# Side-chain chemistry at a minibinder interface with HapK

The site on the bacterial REDY-like protein HapK poses a mixed chemical problem: a binder must cover methionine, alanine and phenylalanine side chains while accommodating charged groups nearby. Here a 92-residue helical minibinder is varied against that surface. All structures and changes in binding are computed, not measured.

Target sequence: MRIIVLFNLKPEADPAAYENWARTTDIPGVRALPSVSDFQVHRATGVLGSDQPSPYAYFEVIDITDMAAFGADAASEAVQKVAGEFRQFADDPQFILTETL

Starting binder: SEEEKREIPRRAAKKGRKKLIKKAEKLMKKIKKKGKPSKKNAEKLREYMTLLFYPYIRGSPEGKKDLLKILKKIKKFGKKKGINMEPVDEHV

A model of the two together, with the target as the first chain:
């Protein structure tokens, strides 16, 4: 399963601080989970054919190989701690469930 | 306006949570009506438990209360129907 997460940062959040935390904590931590085959965080740089900025500044792509194992991994103290840190940066993230065609 | 621009993504996130909660509730009603869960329906309910738990730990504080409410409901239902929700249920 691939989950795509759409979000902006909270107004009070510093983008440089989020990106540093993502590179050093979130991305390595999620990629280390046995149930996760890949994890990427993308920063939007624009909308093709438009001067308008993207409605979302960031996109996460999470590839999950085993949903039961992912539930177990997500329940760990370490993952819940990092999830709490993400919540301090992200403003109402939307979690989109997808299937690969 | 800036406030309106921020409100559209917030409404989308709220709508997505509500839809997933309703799917989980509908599945529990289906299982209850049939008396005993099939293997596939039990697996699907476990999947919903995980799919609701992840935004519960990683999503906004605003949605956390509604997500906890449905997670506790699924936990109690699973106990009654003999559906194993470990280890997620230990954290709900």
């Amino acid at each position: 399963m691939r989950i795509i997460v759409l979000f902006n940062l909270k107004p009070e959040a510093d983008p440089a601080a989020y990106e540093n935390w993502a590179r050093t904590t979130d991305i390595p931590g999620v990629r280390a989970l046995p149930s996760v085959s890949d994890f990427q965080v993308h920063r939007a740089t624009g909308v093709l054919g438009s001067d308008q900025p993207s409605p979302y500044a960031y996109f996460e792509v999470i590839d999950i190989t085993d949903m039961a194992a992912f539930g177990a991994d997500a329940a760990s103290e370490a993952v819940q701690k990092v999830a709490g840190e993400f919540r301090q940066f992200a403003d109402d993230p939307q979690f989109i469930l997808t299937e690969t065609l | 306006s800036e406030e309106e621009k921020r409100e559209i993504p917030r409404r989308a996130a709220k709508k997505g949570r509500k839809k997933l909660i309703k799917k989980a509730e509908k599945l529990m009603k289906k299982i209850k009506k049939k008396g005993k869960p099939s293997k596939k329906n039990a697996e699907k309910l476990r999947e919903y438990m995980t799919l609701l738990f992840y935004p519960y730990i990683r999503g906004s504080p605003e949605g956390k209360k509604d997500l906890l409410k449905i997670l506790k409901k699924i936990k109690k239902f699973g106990k009654k129907k003999g559906i194993n929700m470990e280890p997620v249920d230990e954290h709900v």

Each candidate carries replacements in the current lead, initially the starting binder.

## Helix 1 and the target's helical face

The first candidate combines A12G and A13T in helix 1. Binder A12 grazes target Y56 and Q94, while A13 rests against target D92 and Q94. The result is predicted to bind far more loosely than the current lead. No reliable pose emerges; glycine and β-branched threonine may both destabilize the helix.

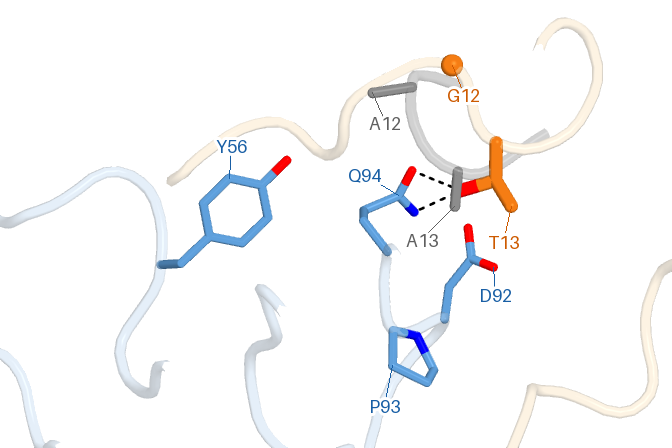
A12G and A13T near target Y56, D92 and Q94, with old side chains gray, new ones orange and target residues blue. Each close-up shows one of several predicted models, with close polar atoms joined by dashes; only those that persist from model to model count as bonds in the text.

I57V shortens a helix 2 side chain touching target A74, Q80 and A83, while H91V replaces a helix 4 histidine hydrogen-bonded to target Q80 and the A75 backbone. Against the current lead, predicted binding is far weaker. The complex cannot be placed confidently, but lost packing or lost hydrogen bonds could be responsible.

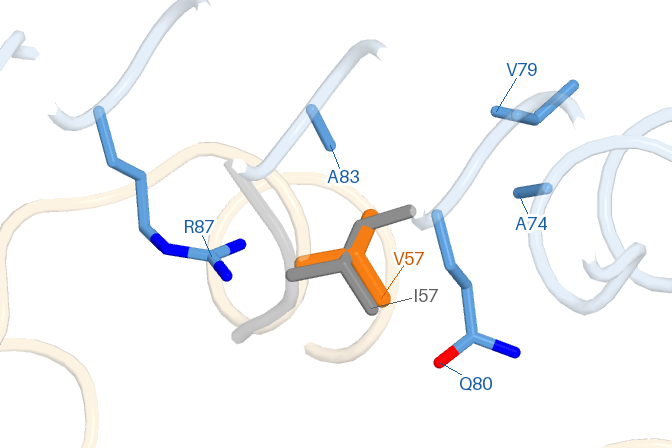
I57V beside target A74, Q80, A83 and R87.

Next come R6Q, where helix 1 meets target P11, and T50I, where helix 2 meets target M67, F70 and G71. With both applied, modelled binding is enhanced, and this candidate becomes the current lead. Binder Q6 lies against target P55 and Y56, forming backbone-mediated hydrogen bonds. Binder I50 keeps threonine's partners and plausibly suits their nonpolar character better, although neither replacement is tested alone.

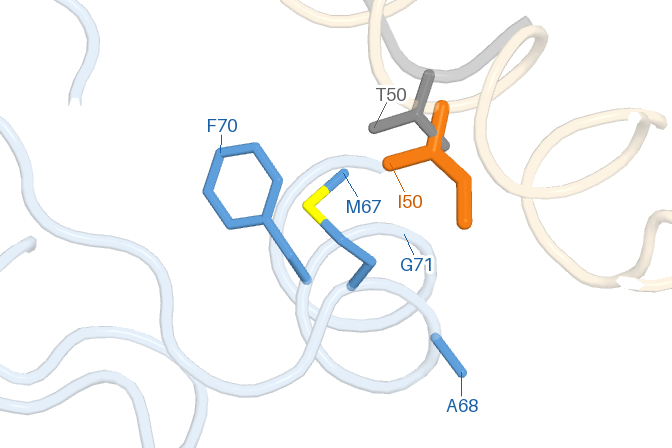
T50I beside target M67, F70 and G71.

Q6R replaces that hydrogen-bonding glutamine, and K64M replaces a helix 3 lysine near the like-charged target R87. The pair is predicted to reduce affinity sharply. Binder M64 leans on target R87, while R6 finds no stable partner. Removing an apparent repulsion thus seems insufficient, though the cost cannot be assigned to either position.

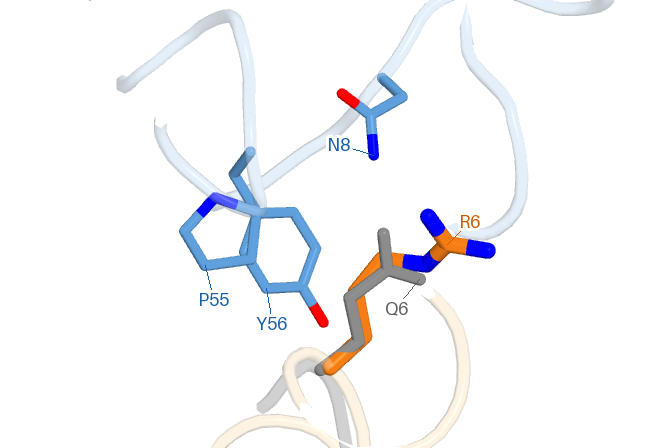
Q6R with target N8, P55 and Y56.

A13I enlarges an alanine touching target Q94, and G59D alters a loop glycine that skims target R87, P93 and F95. The computed effect on binding is strongly unfavorable. Without a dependable pose, crowding at position 13 and a charge beside the aromatic ring remain conjectures.

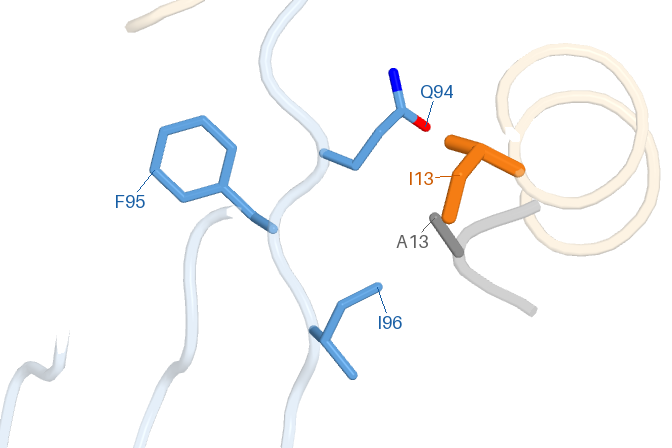
A13I near target Q94, F95 and I96.

K64D reverses the charge near target R87, and V88L enlarges a helix 4 residue resting on target G71. This candidate is expected to bind far more loosely than the current lead. Its placement is uncertain, leaving no evidence for a new salt bridge; leucine may also fit poorly.

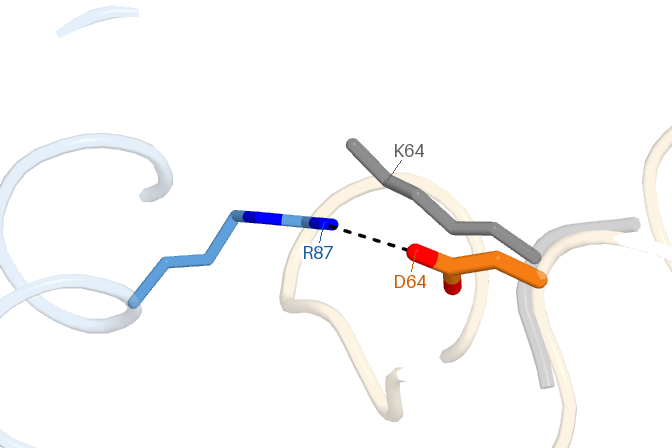
K64D opposite target R87.

## Helix 2 and its flanking contacts

In helix 2, P55R replaces a proline against target F95. Its companion, R58M, replaces an arginine that forms salt bridges with target D26 and E60 and lies along A83, F86 and F95. Relative to the current lead, computed binding is far weaker, with no trustworthy pose. Methionine cannot pair with those acids, and the new arginine may suit its aromatic neighbor poorly.

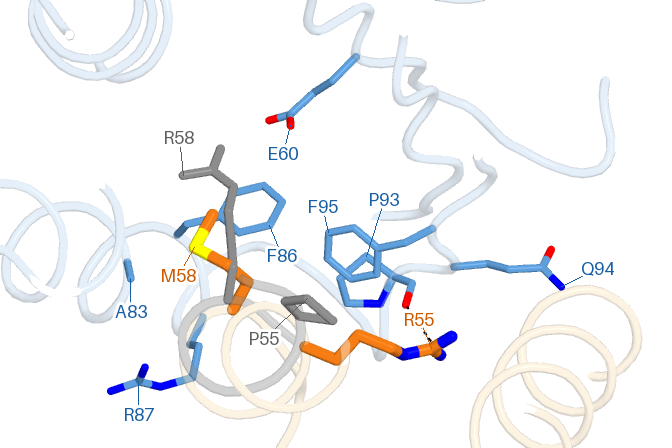
P55R and R58M among target E60, A83, F86 and F95.

Q6I replaces the glutamine bonded to target P55 and Y56, and L51M replaces a leucine touching target M1 and M67. With these applied, predicted binding is greatly reduced. Binder I6 only brushes the target, and M51 retains target M67 but loses M1. Either loss could contribute.

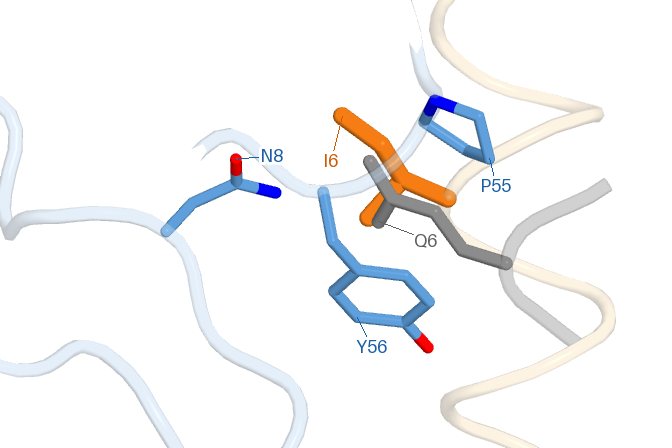
Q6I with target N8, P55 and Y56.

I50Y changes the isoleucine on target M67, F70 and G71, while S60R changes a loop serine hydrogen-bonded to target D92. The prediction marks this pair as strongly affinity-reducing. No clear binding geometry results, perhaps because one or both larger side chains exceed the available space.

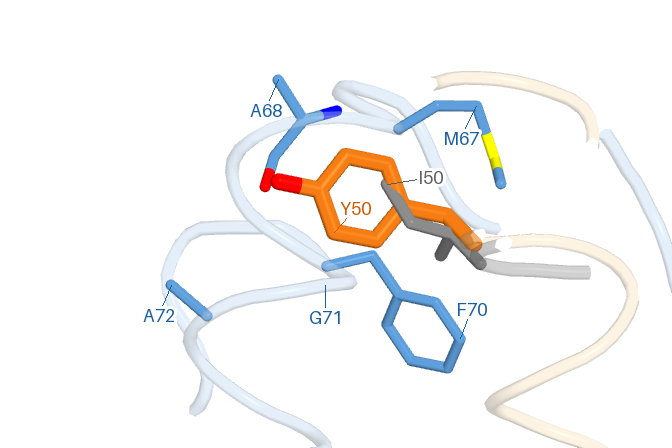
I50Y, laid onto the earlier design's pose, beside target M67, F70 and G71.

P55I alone replaces the binder proline contacting target F95. Its modelled effect on binding is favorable, and it is carried into the current lead. Isoleucine touches the same ring, probably offering more nonpolar surface while restoring a backbone NH to helix 2.

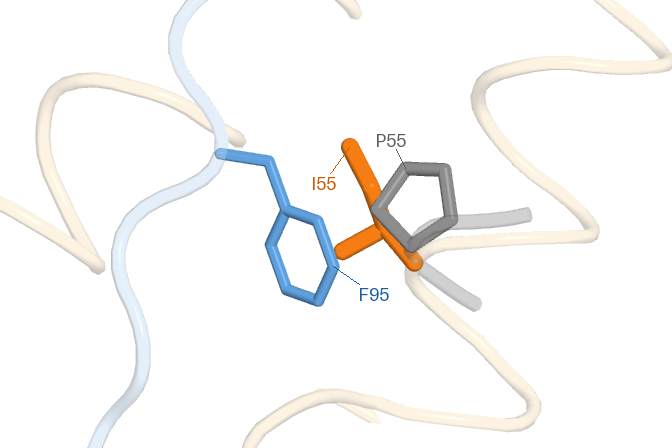
P55I against target F95.

## The surface from target D92 to F95

Y56K replaces a binder tyrosine in marginal contact with target R87, and S60G removes the serine side chain bonded to target D92. The resulting binder is predicted to hold less tightly than the current lead. Binder K56 remains peripheral, and G60 loses the hydrogen bond, a plausible cost. Salt bridges gained by binder R10 and R17 apparently do not compensate.

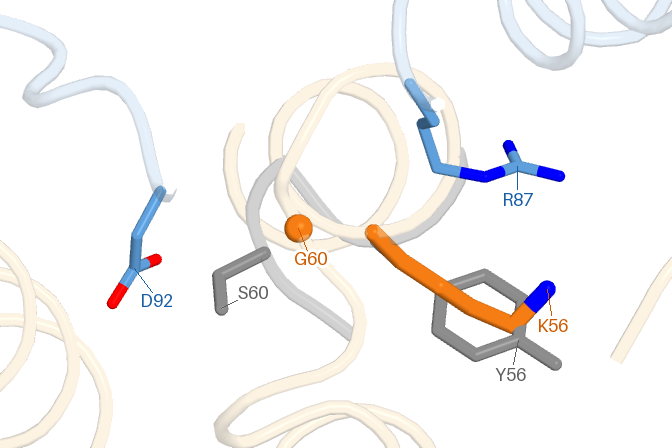
Y56K and S60G near target R87 and D92.

A12S adds a hydroxyl to the helix 1 alanine that grazes target Y56 and Q94. Compared with the current lead, modelled binding is weaker. Binder S12 gains a backbone hydrogen bond with target Q94, so the contacts do not explain the decline. Serine's lower helix propensity might.

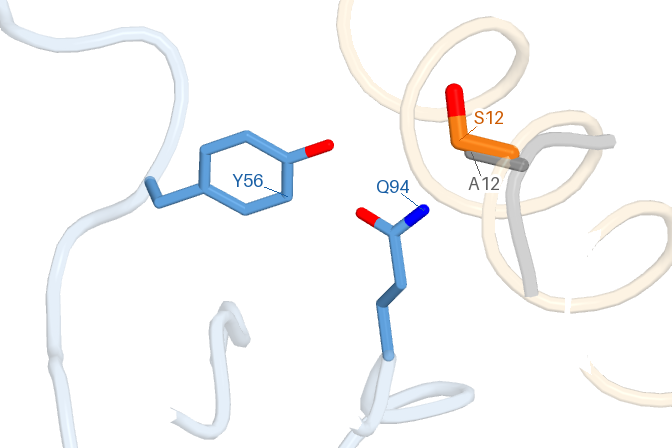
A12S beside target Y56 and Q94.

The next candidate joins the same A12S to E47G, which removes a helix 2 side chain lying against target M67. With both applied, binding is expected to fall. The bond to target Q94 reappears, and binder G47 scarcely reaches target M67. Since A12S is unfavorable alone, glycine's share is unclear.

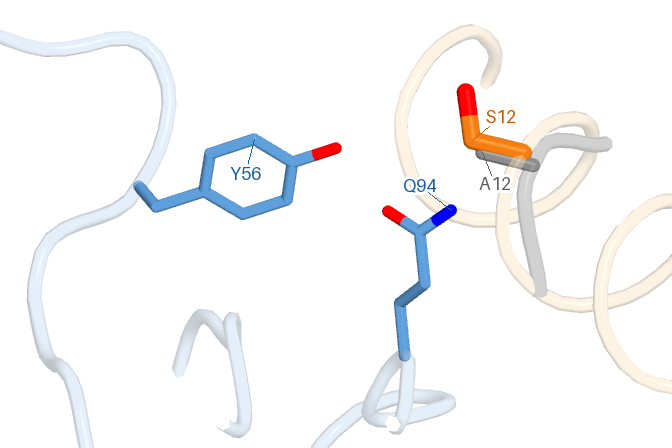
A12S, here paired with E47G, near target Y56 and Q94.

I55V trims one carbon from the isoleucine on target F95. The replacement is computed to lower affinity. Valine still meets the ring, but binder H91 loses its hydrogen bond to target Q80. Isoleucine's extra reach may seat the binder better.

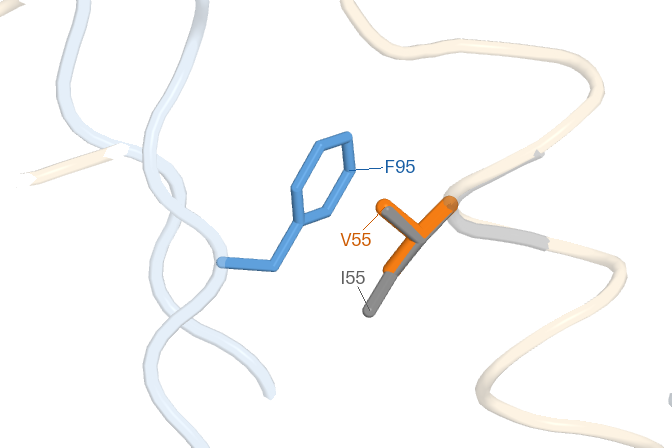
I55V against target F95.

## The interface edges, helix 2 and the adjoining loop

Q6R replaces a glutamine that now only brushes target P11, and H91Q replaces the histidine bonded to target A75 and Q80. The predicted effect on binding is favorable, and both enter the current lead. Binder R6 rests on target P11 and forms a salt bridge with target D91. Binder Q91 keeps the target A75 packing and Q80 hydrogen bond but loses the backbone bond. The new charge pair may help, although Q6R also occurs in an earlier losing candidate, and neither replacement is isolated.

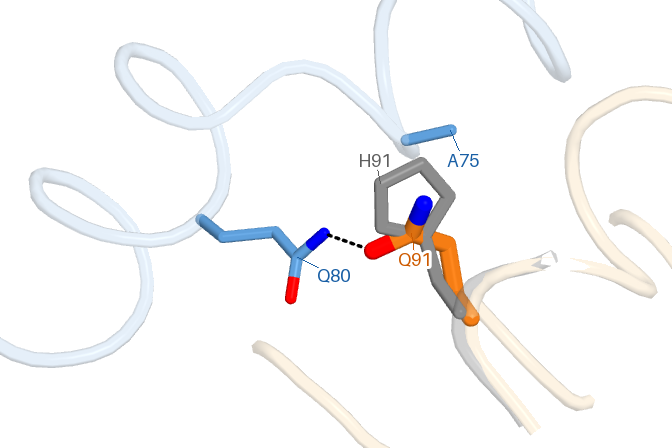
H91Q beside target A75 and Q80.

F53S and I57M alter helix 2 residues that together cover target A74, A75, Q80 and A83. This candidate is modelled as a far looser binder than the current lead. Binder S53 makes no lasting contact, while M57 keeps target A74 and the backbone bond to R87 but loses Q80 and A83. Uncovering this helical surface is the likely cost.

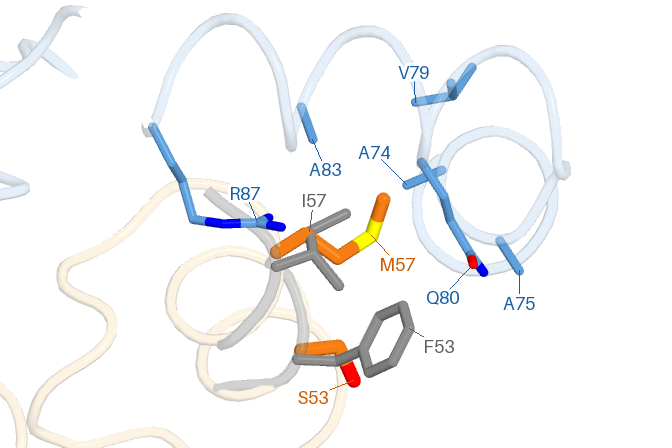
F53S and I57M over target A74, A75, Q80 and A83.

S60G now alters the serine bonded to target D92 with no accompanying replacement. Against the current lead, predicted binding is weaker. Glycine merely skims target D92 and P93, suggesting that serine's hydrogen bond, or its restraint of the loop, matters.

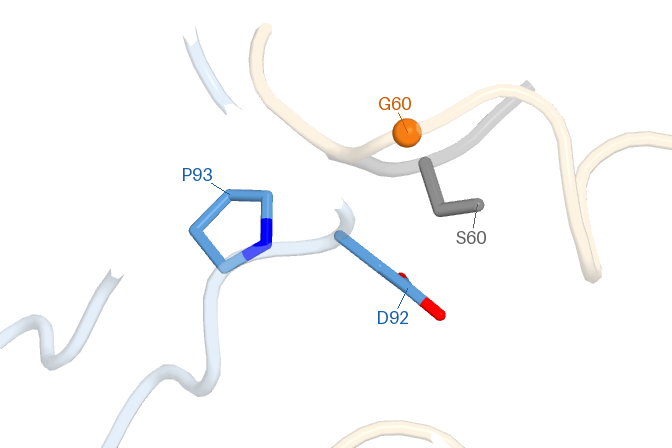
S60G near target D92 and P93.

I50N replaces the isoleucine covering target M67, F70 and G71, and G59V replaces the loop glycine lightly touching target R87, P93 and F95. With both applied, computed binding is reduced. Binder N50 hydrogen-bonds to the backbone of target M67 and A68 but gives up packing against M67 and F70. Binder V59 reaches target F95, and R6 loses its salt bridge. The new polar bonds may not repay the lost nonpolar contact, though valine could also contribute.

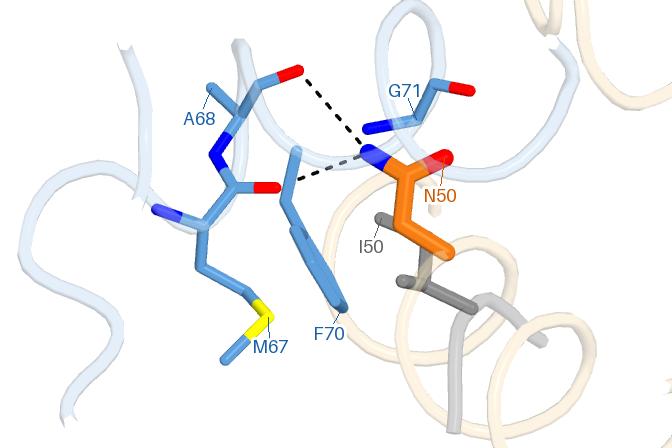
I50N beside target M67, A68, F70 and G71.

## The whole interface

The best design carries T50I, P55I and H91Q, with position 6 returned to arginine. It is predicted to bind far better than the starting binder, and its interface is confidently modelled.

Final binder: SEEEKREIPRRAAKKGRKKLIKKAEKLMKKIKKKGKPSKKNAEKLREYMILLFYIYIRGSPEGKKDLLKILKKIKKFGKKKGINMEPVDEQV

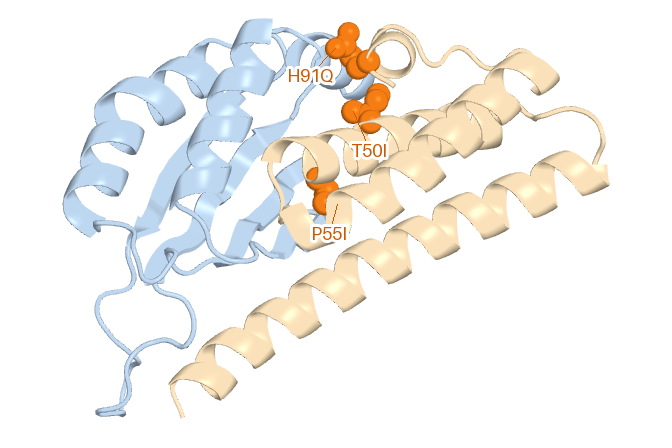
The final complex, with the target pale blue, the binder pale orange and the side chains from T50I, P55I and H91Q as orange spheres.

The predictions favor a largely nonpolar helix 2. The clearest evidence is at binder position 55, where isoleucine outperforms proline and valine against target F95. Binder I50, L51 and Y54 cover the region around target M67 and F70, while binder F53 and I57 cover the stretch from target A74 to A83.

Polar groups appear to suit specific partners: binder R58 with target D26 and E60, binder S60 with target D92, binder Q91 with target Q80, and possibly binder R6 with target D91. Of these, only S60 is tested alone. Alanine is preferred to serine at binder position 12.

The predictions disfavor glycine at binder position 60 and, on evidence from paired replacements only, larger residues at 13 and 59, tyrosine or asparagine at 50, and loss of F53, I57, R58 or K64. An added hydrogen bond or salt bridge does not by itself ensure tighter predicted binding.